A surface that sets lysines beside acidic residues, with hydrophobic side chains and exposed backbone in between, poses an awkward chemical problem: a binder has to cover the greasy parts while satisfying the polar ones. The site studied here was such a surface, on a ribosomal protein of the L7Ae/L30e/S12e/Gadd45 family from Eubacteriaceae, possibly a single domain of it. All structures and binding outcomes below came from computational prediction, not from measurement.

Target sequence: MVEKEMNRETLKLVVVATDTSDRIWAKYERFCKEKGIPALRASTKEELGKAVGKKAAAVAGFKDQNQSDNLVKLYENLKETGGVL

Starting antibody Fv: VH: EVQLLESGGGVVQPGGSLRLSCAASGFTFSTYGMNWVRQAPGRGLEWVSAISDDGSSTYYADSVKGRFTISRDNSKNTLYLQMNSLRAEDTAVYYCAKEGLQITGPGDLGSLSYWGQGTLVTVSS VL: DIVMTQSPLSLPVTPGEPASISCRSSQSLLYNNSFNYLDWYLQKPGQSPQLLIYLASIRASGVPDRFSGSGSGTDFTLKISRVEAEDVGVYYCMQSFQTPPTFGQGTRLEIK

A model of the two together, with the target as the first chain:
């Protein structure tokens, strides 16, 4: 799903959960740079799943710019404070 | 709370060397890129150098390439700037700055979310 | 290198009044219709710089909501809806779209 949407260039942001492997992060980081899609390593699989209406998600893509701005702000605050949503 | 404390500034003659240090605490140092930014007295801000979170990539302003070397020791939570062949125009307050959460983009560097208090380097004959 | 141009360079303001600072880049800072890689920093008298706004419009942690950033591409604006005495200092825009990152020359905000 995310890879297919990346090929259509409709995504504003891709988030890769921090509790995924470094290899998965490197894959999506490279692919997103090739497609010109901003990528962010943040959240957990569980928290990211909640953001997309699932129990868990290793990777999620977002099409809405305002939602993407809010997620960046949210994850920055969480990492700086160590808090949980 | 994030804290960055620079040290190692001082007065040195042209052609001399100094090593700046930046002690970091209050965050996981090894997961963030780090930068040096300088400000000549009464002047604006000038980016100097950056290093990636694991130290694998380094970047320099053209004005300092070949003279300055950025490095980090993630086991000591410390950022360094080795400054050689110093010139009068290098006189400035040097700030270390922590990048924020890295969102990938067209460039290699991110926003500078926290800054230290700065250390003064004076290059004077 | 991307040149960043700020205006005005000096901005006297009466407390309680709004303020607006412009930043223009020599090339677009918009990445693939997503984010603009443009930050705003404030350096208060005798202090080091602090991040106010990143990615053109996102307020940094602890920054009051009277500060807002807007703009896209090459033209960006920082607005302060009601200037307070603690807002005095020099405001810098910076681009992180391209290495090397570059700063505007600064806008000095003063209480008149």
């Amino acid at each position: 799903m995310v890879e297919k949407e990346m090929n259509r260039e409709t995504l504003k942001l891709v988030v890769v959960a921090t509790d995924t492997s470094d290899r998965i992060w490197a894959k999506y980081e490279r692919f997103c740079k090739e497609k010109g899609i901003p990528a962010l390593r943040a959240s957990t699989k569980e928290e990211l799943g909640k953001a997309v209406g699932k129990k868990a998600a290793a990777v999620a893509g977002f099409k809405d710019q305002n939602q993407s701005d809010n997620l960046v702000k949210l994850y920055e605050n969480l990492k700086e404070t160590g808090g949980v949503l | 709370e994030v804290q960055l404390l620079e040290s190692g500034g001082g007065v040195v003659q042209p052609g001399g060397s100094l090593r700046l240090s930046c002690a970091a605490s209050g965050f996981t140092f090894s997961t963030y890129g780090m930068n040096w930014v300088r400000q000549a007295p009464g002047r604006g801000l000038e980016w100097v150098s950056a290093i990636s979170d694991d130290g694998s990539s380094t970047y320099y302003a053209d004005s300092v390439k070949g003279r300055f070397t950025i490095s980090r020791d993630n086991s000591k939570n410390t950022l360094y700037l080795q400054m050689n062949s110093l010139r009068a125009e290098d006189t400035a307050v040097y700030y270390c700055a922590k990048e924020g959460l890295q969102i990938t983009g067209p460039g290699d560097l991110g926003s500078l979310s926290y800054w230290g208090q700065g250390t003064l380097v004076t290059v004077s004959s | 290198d991307i040149v960043m141009t700020q205006s005005p360079l000096s901005l006297p303001v009466t407390p309680g009044e709004p303020a607006s600072i412009s930043c223009r880049s020599s090339q677009s800072l918009l990445y693939n219709n997503s984010f603009n890689y443009l930050d705003w920093y404030l350096q208060k008298p005798g202090q080091s710089p602090q991040l106010l706004i990143y990615l053109a419009s996102i307020r940094a942690s602890g920054v009051p909501d009277r500060f807002s950033g807007s703009g896209s591409g090459t033209d960006f604006t920082l607005k302060i809806s009601r200037v307070e005495a603690e807002d005095v200092g020099v405001y810098y825009c910076m681009q992180s779209f391209q290495t090397p990152p570059t700063f505007g020359q600064g806008t000095r905000l003063e209480i008149k």

Numbering ran sequentially along each chain rather than by an antibody scheme. At the start, the heavy chain's CDR-H3 reached from target Trp25 and the strand at Ala39 to the helix carrying Glu76, Lys79 and Glu80. The light chain's CDR-L1 lay over target Lys12, Leu13 and Pro38, with CDR-L2 beside target Val72 and Lys73. Each candidate was made from, and compared with, the best design so far.

## Candidate 1: heavy T31S, light S61T

Heavy Thr31 grazed target Lys79, and light Ser61 grazed target Asn77. With T31S and S61T, the candidate was predicted to bind about as well, and it was not kept. Heavy Ser31 remained marginal, while light Thr61 hydrogen-bonded to target Asn77. Both swaps preserved a small hydroxyl side chain, which may explain the indifference.

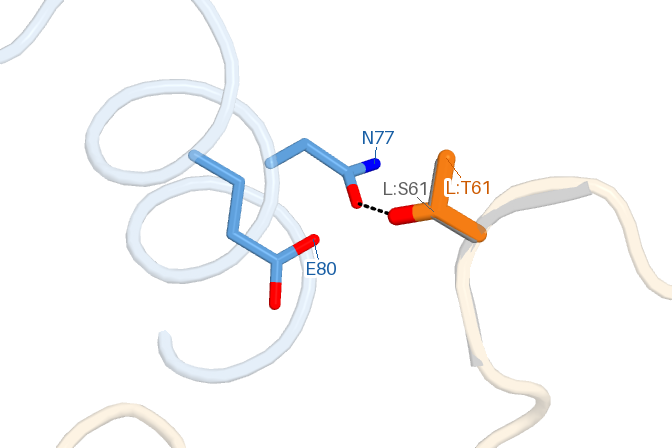
Light S61T near target Asn77 and Glu80, with the old side chain gray, the new one orange and the target's residues blue. The close-ups each come from a single predicted structure, whose polar contacts are dashed; a bond that most other predictions lack is treated as absent in the text.

## Candidate 2: heavy Y32F, light I58R

Y32F removed the hydroxyl from heavy Tyr32, which rested against target Lys79. I58R replaced light Ile58, which lay on target Asp69, Val72 and Lys73. Predicted binding was far worse, and the complex could not be placed reliably. Arginine may have been a poor neighbor for the target's valine and lysine, though the two mutations were not separated.

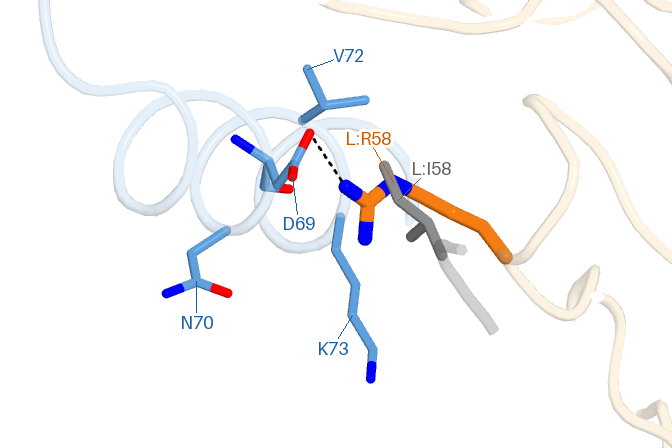
Light I58R beside target Asp69, Val72 and Lys73.

## Candidate 3: heavy I103V, light N32G

Heavy Ile103 contacted target Leu13 and Pro38, and light Asn32 hydrogen-bonded to the backbone of target Gly36. Shortening both, with I103V and N32G, was expected to help, and this became the best design so far. Heavy Val103 now met target Val72. Light Gly32 lost the hydrogen bond, but light Ser34 gained one to the backbone of target Lys12. A more flexible CDR-L1 may have settled better, although neither mutation could take the credit alone.

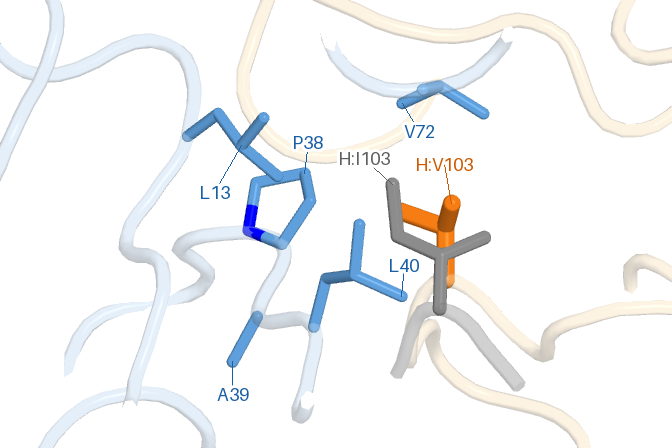
Heavy I103V among target Leu13, Pro38, Leu40 and Val72.

## Candidate 4: heavy G100Y

G100Y put an aromatic ring on heavy Gly100, which only skimmed target Glu76. The candidate was predicted to bind worse. Heavy Tyr100 pressed against target Glu76 and Glu80, so contact increased without benefit. The side chain may have crowded these carboxylates, or the loop may have needed glycine's flexibility.

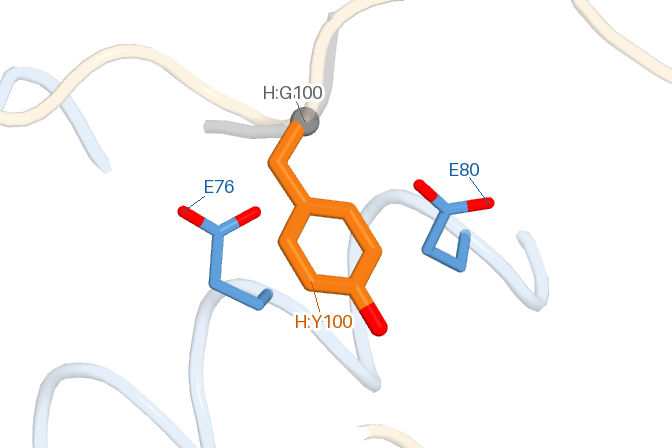
Heavy G100Y next to target Glu76 and Glu80.

## Candidate 5: heavy Y114R

Heavy Tyr114, at the end of CDR-H3, leaned on target Glu80. The mutation Y114R was predicted to improve binding and was carried forward. Heavy Arg114 kept that contact and added a salt bridge, while heavy Val2 and Lys98 also closed against the glutamate. Charge pairing was the likely reason, since arginine offered both a long chain for contact and a positive tip for the carboxylate.

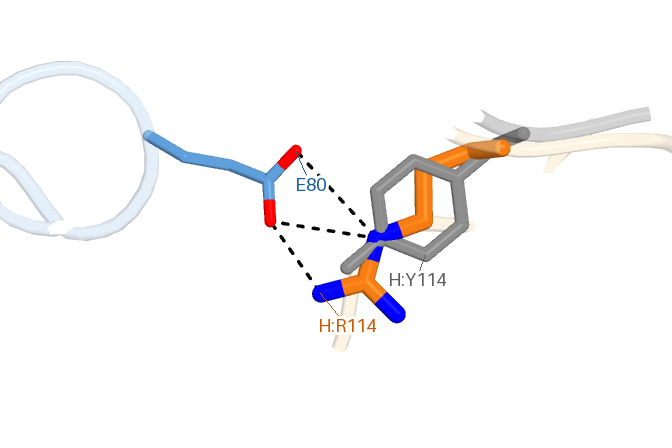
Heavy Y114R with target Glu80.

## Candidate 6: heavy V103I, light S57A

V103I restored isoleucine in place of heavy Val103, which touched target Val72. S57A trimmed light Ser57, at the fringe of target Asp69. Little change in binding was expected, and neither mutation was retained. Heavy Ile103 reached target Leu13, Pro38 and Leu40, but light Phe35 lost target Leu13, and light Ser34 lost its backbone hydrogen bond to target Gln65. Light Ala57 stayed peripheral. Gains and losses may have cancelled, suggesting that either branched residue suited heavy position 103.

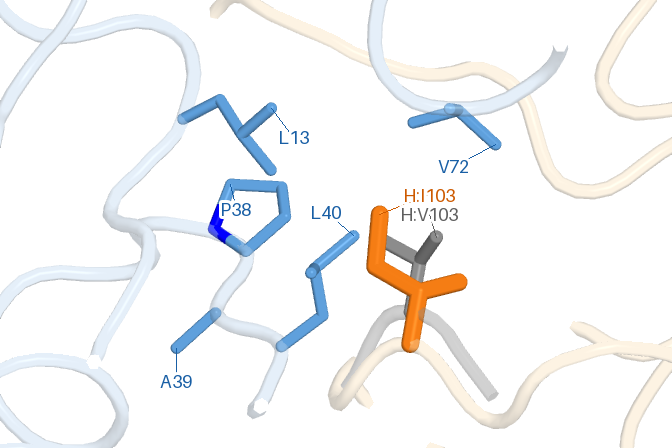
Heavy V103I among target Leu13, Pro38, Leu40 and Val72.

## Candidate 7: heavy T104D, light G32D, light I58L

Heavy Thr104 sat against target Trp25 and hydrogen-bonded to the Ala39 backbone through both its own backbone and its side chain. Light Gly32 brushed target Gly36, and light Ile58 covered target Asp69, Val72 and Lys73. Together, T104D, G32D and I58L were expected to hurt badly. No dependable arrangement of the complex emerged. Aspartate could not donate threonine's side-chain hydrogen bond, one plausible cause among the three changes.

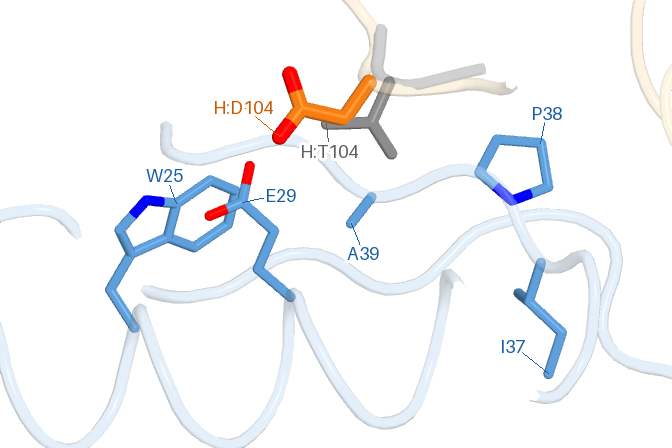
Heavy T104D near target Trp25, Glu29 and Ala39.

## Candidate 8: heavy G100E

G100E gave an acidic side chain to heavy Gly100, at the edge of target Glu76. This candidate was predicted to bind far worse. Heavy Glu100 lay close to target Glu76 and Glu80, and heavy Val2 and Lys98 lost their close fit against the latter. New contacts from heavy Val103 to target Pro38 and light Tyr54 to target Glu76 did not compensate. Repulsion probably added to whatever cost tyrosine had paid for replacing this glycine.

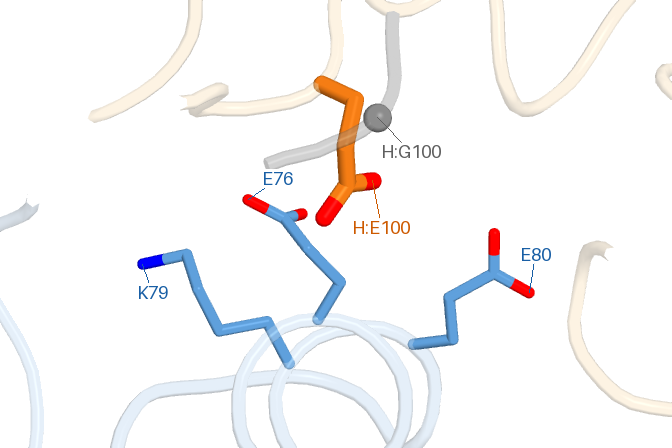
Heavy G100E beside target Glu76, Lys79 and Glu80.

## Candidate 9: heavy Y32K

In the best design so far, heavy Tyr32 lay along target Lys79 and hydrogen-bonded to the Glu80 backbone. Y32K was expected to hurt, and was dropped. Heavy Lys32 lost both interactions and brought its charge near target Lys79, while heavy Thr31 lost a backbone hydrogen bond to that lysine. Positive charge had suited heavy position 114, but here it probably met repulsion.

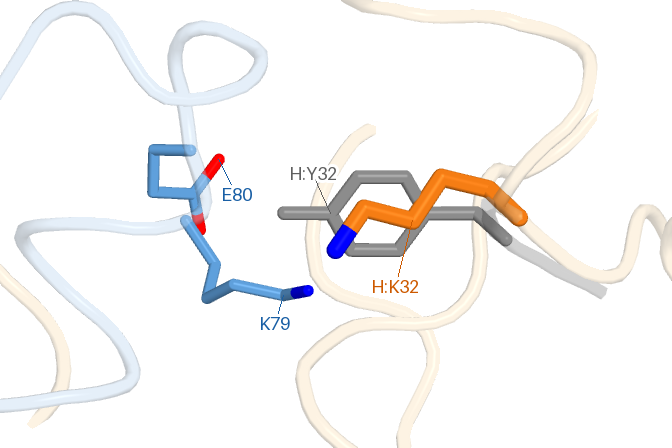
Heavy Y32K near target Lys79 and Glu80.

## Candidate 10: heavy S113Y, light N33Y, light S34W

Heavy Ser113 was just within reach of target Glu76 and Glu80. Light Asn33 and Ser34 both hydrogen-bonded to target Lys12, and the serine also engaged target Pro38 and Gln65. With the aromatic mutations S113Y, N33Y and S34W, predicted binding fell steeply. The antibody had no trustworthy position on the target. Large rings may have disrupted the close approach of CDR-L1, though the heavy mutation could also have contributed.

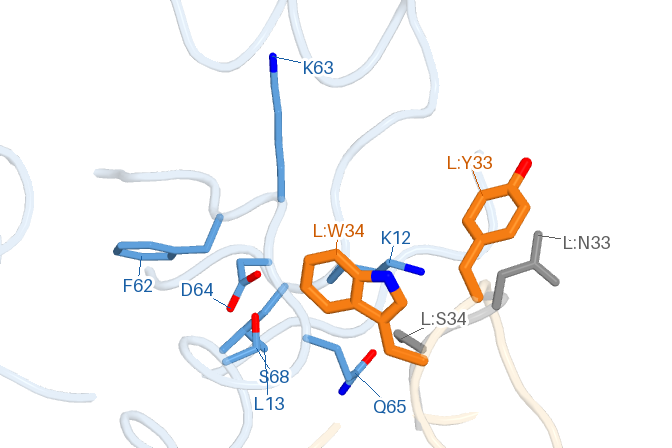
Light S34W and N33Y, laid onto the earlier design's pose, near target Lys12, Leu13 and Gln65.

## Candidate 11: light T99S

Light Thr99, in CDR-L3, had no lasting contact with the target. T99S was predicted to leave binding essentially unchanged and was not adopted. The serine also stayed clear of the target, as might be expected of a conservative change outside the interface.

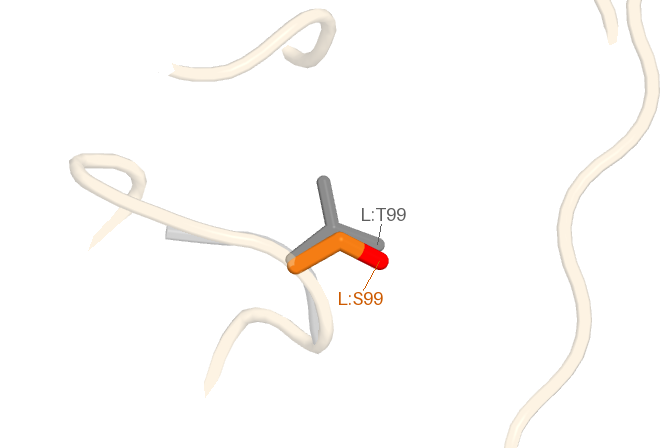
Light T99S, with no target residue close enough to be drawn.

## Candidate 12: heavy Y32I, heavy Q102R, light Y54I

Y32I removed the heavy tyrosine that engaged target Lys79 and Glu80. Q102R replaced heavy Gln102, which skirted target Ala39 and Leu40, and Y54I replaced light Tyr54, a framework residue loosely near target Val72, Lys73 and Glu76. The candidate was predicted to bind better and became the best design so far.

Heavy Ile32 and Arg102 made only glancing contact, but light Ile54 settled against target Glu76. Hydrogen bonds appeared from heavy Ser113 to target Glu80, from heavy Arg114 to that residue's backbone, and from the light Ser61 backbone to target Glu76. These apparently outweighed contacts lost by heavy Val2, Thr31 and Lys98. Removing two bulky rings may have let the target helix reseat, but no mutation was tested alone.

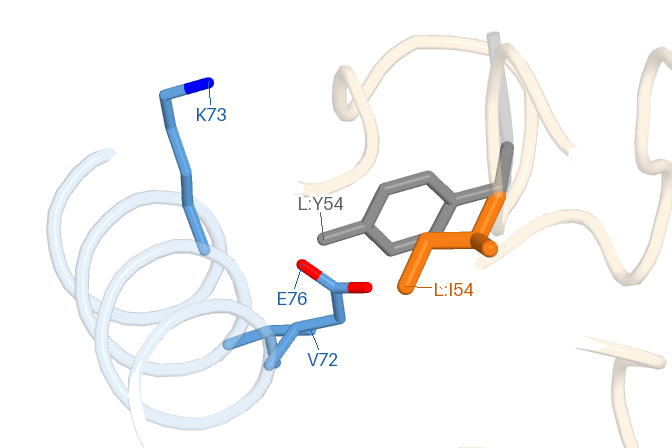
Light Y54I beside target Val72, Lys73 and Glu76.

## Candidate 13: heavy L101Y, light L55R, light S61G

Heavy Leu101 nestled among target Leu40, Val72, Tyr75, Glu76 and Lys79. Light Leu55 grazed target Val72, and light Ser61 hydrogen-bonded to target Glu76 and Asn77. The combination of L101Y, L55R and S61G was expected to hurt greatly. Heavy Tyr101 retained only target Tyr75 and Lys79, and heavy Arg114 lost its salt bridge and hydrogen bond to target Glu80. Light Arg55 scarcely reached target Glu76, while light Gly61 kept only a backbone hydrogen bond to target Asn77. The ring may have fitted leucine's niche poorly, though the light mutations could have shared the blame.

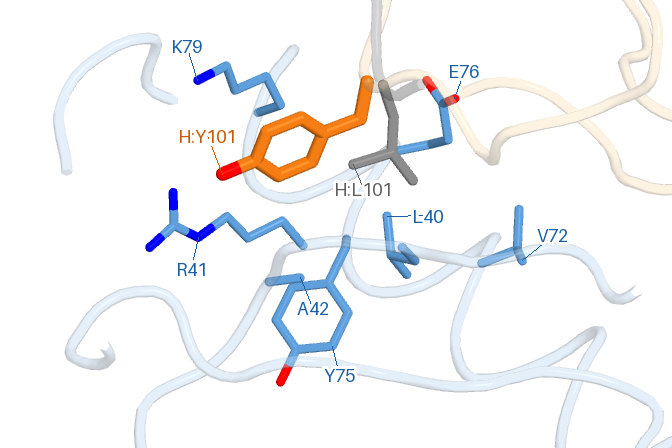
Heavy L101Y among target Leu40, Val72, Tyr75, Glu76 and Lys79.

## Candidate 14: heavy K98R

Heavy Lys98 formed a salt bridge with target Glu80. After K98R, predicted binding was about the same, so lysine stayed. Heavy Arg98 preserved the bridge, and heavy Gly100 gained a backbone hydrogen bond to target Lys79. The positive charge seemed to matter more than which residue supplied it.

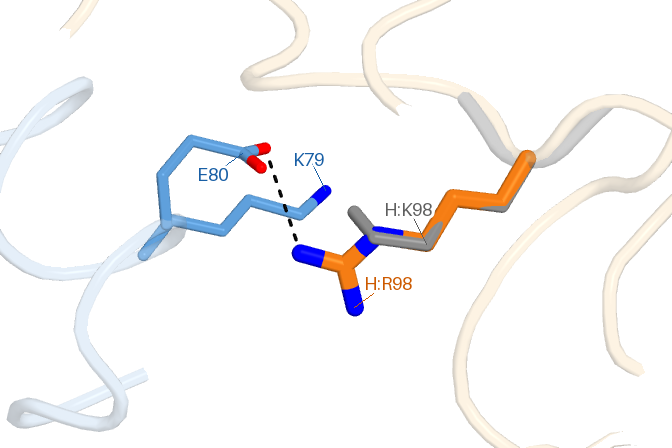
Heavy K98R near target Lys79 and Glu80.

## Candidate 15: heavy R114Q, light S34K

R114Q neutralized heavy Arg114, a salt-bridge partner of target Glu80. S34K lengthened light Ser34, which was tucked against target Lys12, Pro38 and Gln65. The pair was predicted to bind much worse, with no credible binding geometry. Losing the ion pair and putting a lysine beside target Lys12 were both plausible causes.

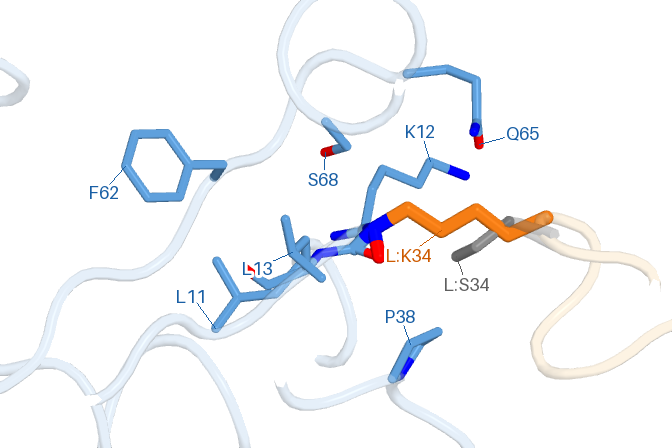
Light S34K near target Lys12, Pro38 and Gln65.

## Candidate 16: heavy T104P, light Y31R

Heavy Thr104 held the backbone of target Ala39 and touched Trp25, while light Tyr31 covered target Gly36 and Pro38. T104P with Y31R was expected to hurt severely, and the modelled placement was too uncertain to read contacts from. Proline had neither a hydroxyl nor a backbone NH to offer the target strand, and arginine may have been a poor substitute for a ring over the target's proline. Their effects could not be told apart.

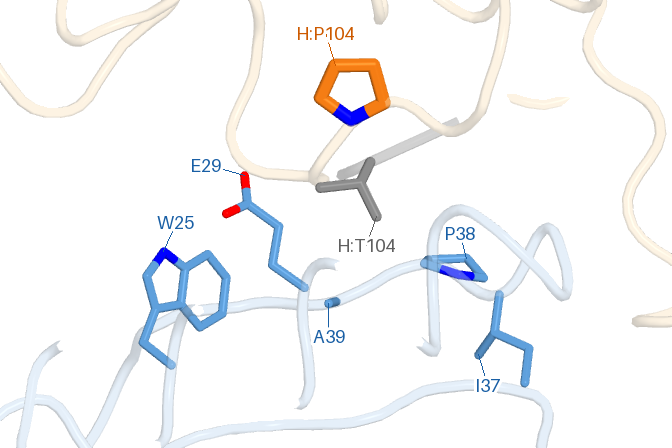
Heavy T104P near target Trp25, Pro38 and Ala39.

## Candidate 17: heavy G100E, heavy P106N

Heavy Gly100 now lay at the margin of target Lys79 and Glu80, and heavy Pro106 just reached target Lys33. With G100E and P106N, the candidate was predicted to bind far worse. No reliable complex was obtained. The result matched the earlier behavior of G100E alone, so it revealed little about P106N.

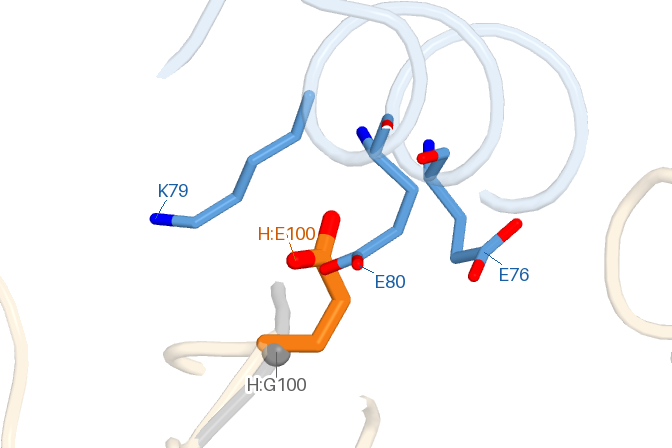
Heavy G100E, laid onto the earlier design's pose, near target Glu76, Lys79 and Glu80.

## Candidate 18: heavy L101H, heavy V103Y

L101H and V103Y put rings in place of heavy Leu101, wedged between target Leu40 and the helix, and heavy Val103, which touched target Val72. A large loss of binding was predicted. Heavy His101 kept target Leu40, Tyr75 and Glu76, and heavy Tyr103 met target Leu40, but neither held Val72. Heavy Arg114 also lost its hydrogen bond to the target Glu80 backbone. Flat, partly polar rings probably filled this space less well than branched aliphatic side chains.

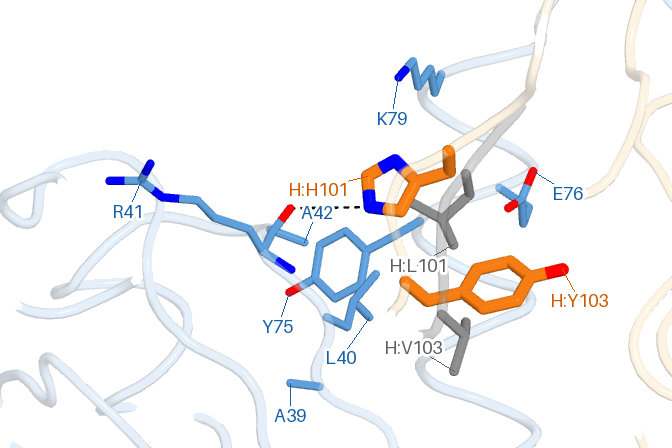
Heavy L101H and V103Y near target Leu40, Tyr75, Glu76 and Lys79.

## The final design and what the predictions favored

Candidate 12 was the best overall, with a confidently modelled interface, and was predicted to bind far better than the start. It carried heavy Y32I, Q102R, I103V and Y114R, with light N32G and Y54I.

Final sequence: VH: EVQLLESGGGVVQPGGSLRLSCAASGFTFSTIGMNWVRQAPGRGLEWVSAISDDGSSTYYADSVKGRFTISRDNSKNTLYLQMNSLRAEDTAVYYCAKEGLRVTGPGDLGSLSRWGQGTLVTVSS VL: DIVMTQSPLSLPVTPGEPASISCRSSQSLLYGNSFNYLDWYLQKPGQSPQLLIILASIRASGVPDRFSGSGSGTDFTLKISRVEAEDVGVYYCMQSFQTPPTFGQGTRLEIK

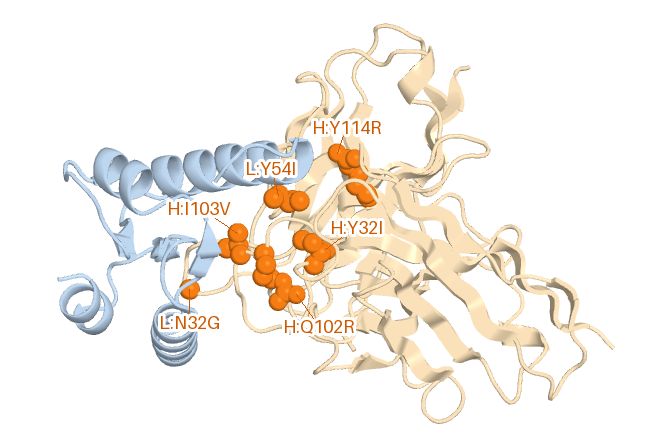
The whole final complex, with the target pale blue, the binder pale orange and side chains that differ from the start as orange spheres.

The predictions favored positive charge at target Glu80, supplied by arginine at heavy 114 and lysine or arginine at heavy 98, with heavy Ser113 adding a hydrogen bond. Y114R was the only improvement traced to a single mutation. Around target Leu40, Val72 and Tyr75, they favored branched hydrophobic residues: leucine at heavy 101, valine or isoleucine at heavy 103, and isoleucine at light 58, with light Ile54 against target Glu76.

The target's backbone was served by small polar residues, heavy Thr104 at Ala39 and light Asn33 and Ser34 at Lys12, while light Ser61 hydrogen-bonded to target Asn77. Light Tyr31 and Phe35 covered target Pro38. Support for many of these choices came from modelled contacts or combined mutations, and was correspondingly tentative.

The clearest things to avoid were bulk or, especially, negative charge in place of heavy Gly100, and lysine at heavy 32 beside target Lys79. Less directly, the predictions argued against rings at heavy 101 and 103, large residues at light 33 and 34, and giving up the hydrogen bonds of heavy Thr104.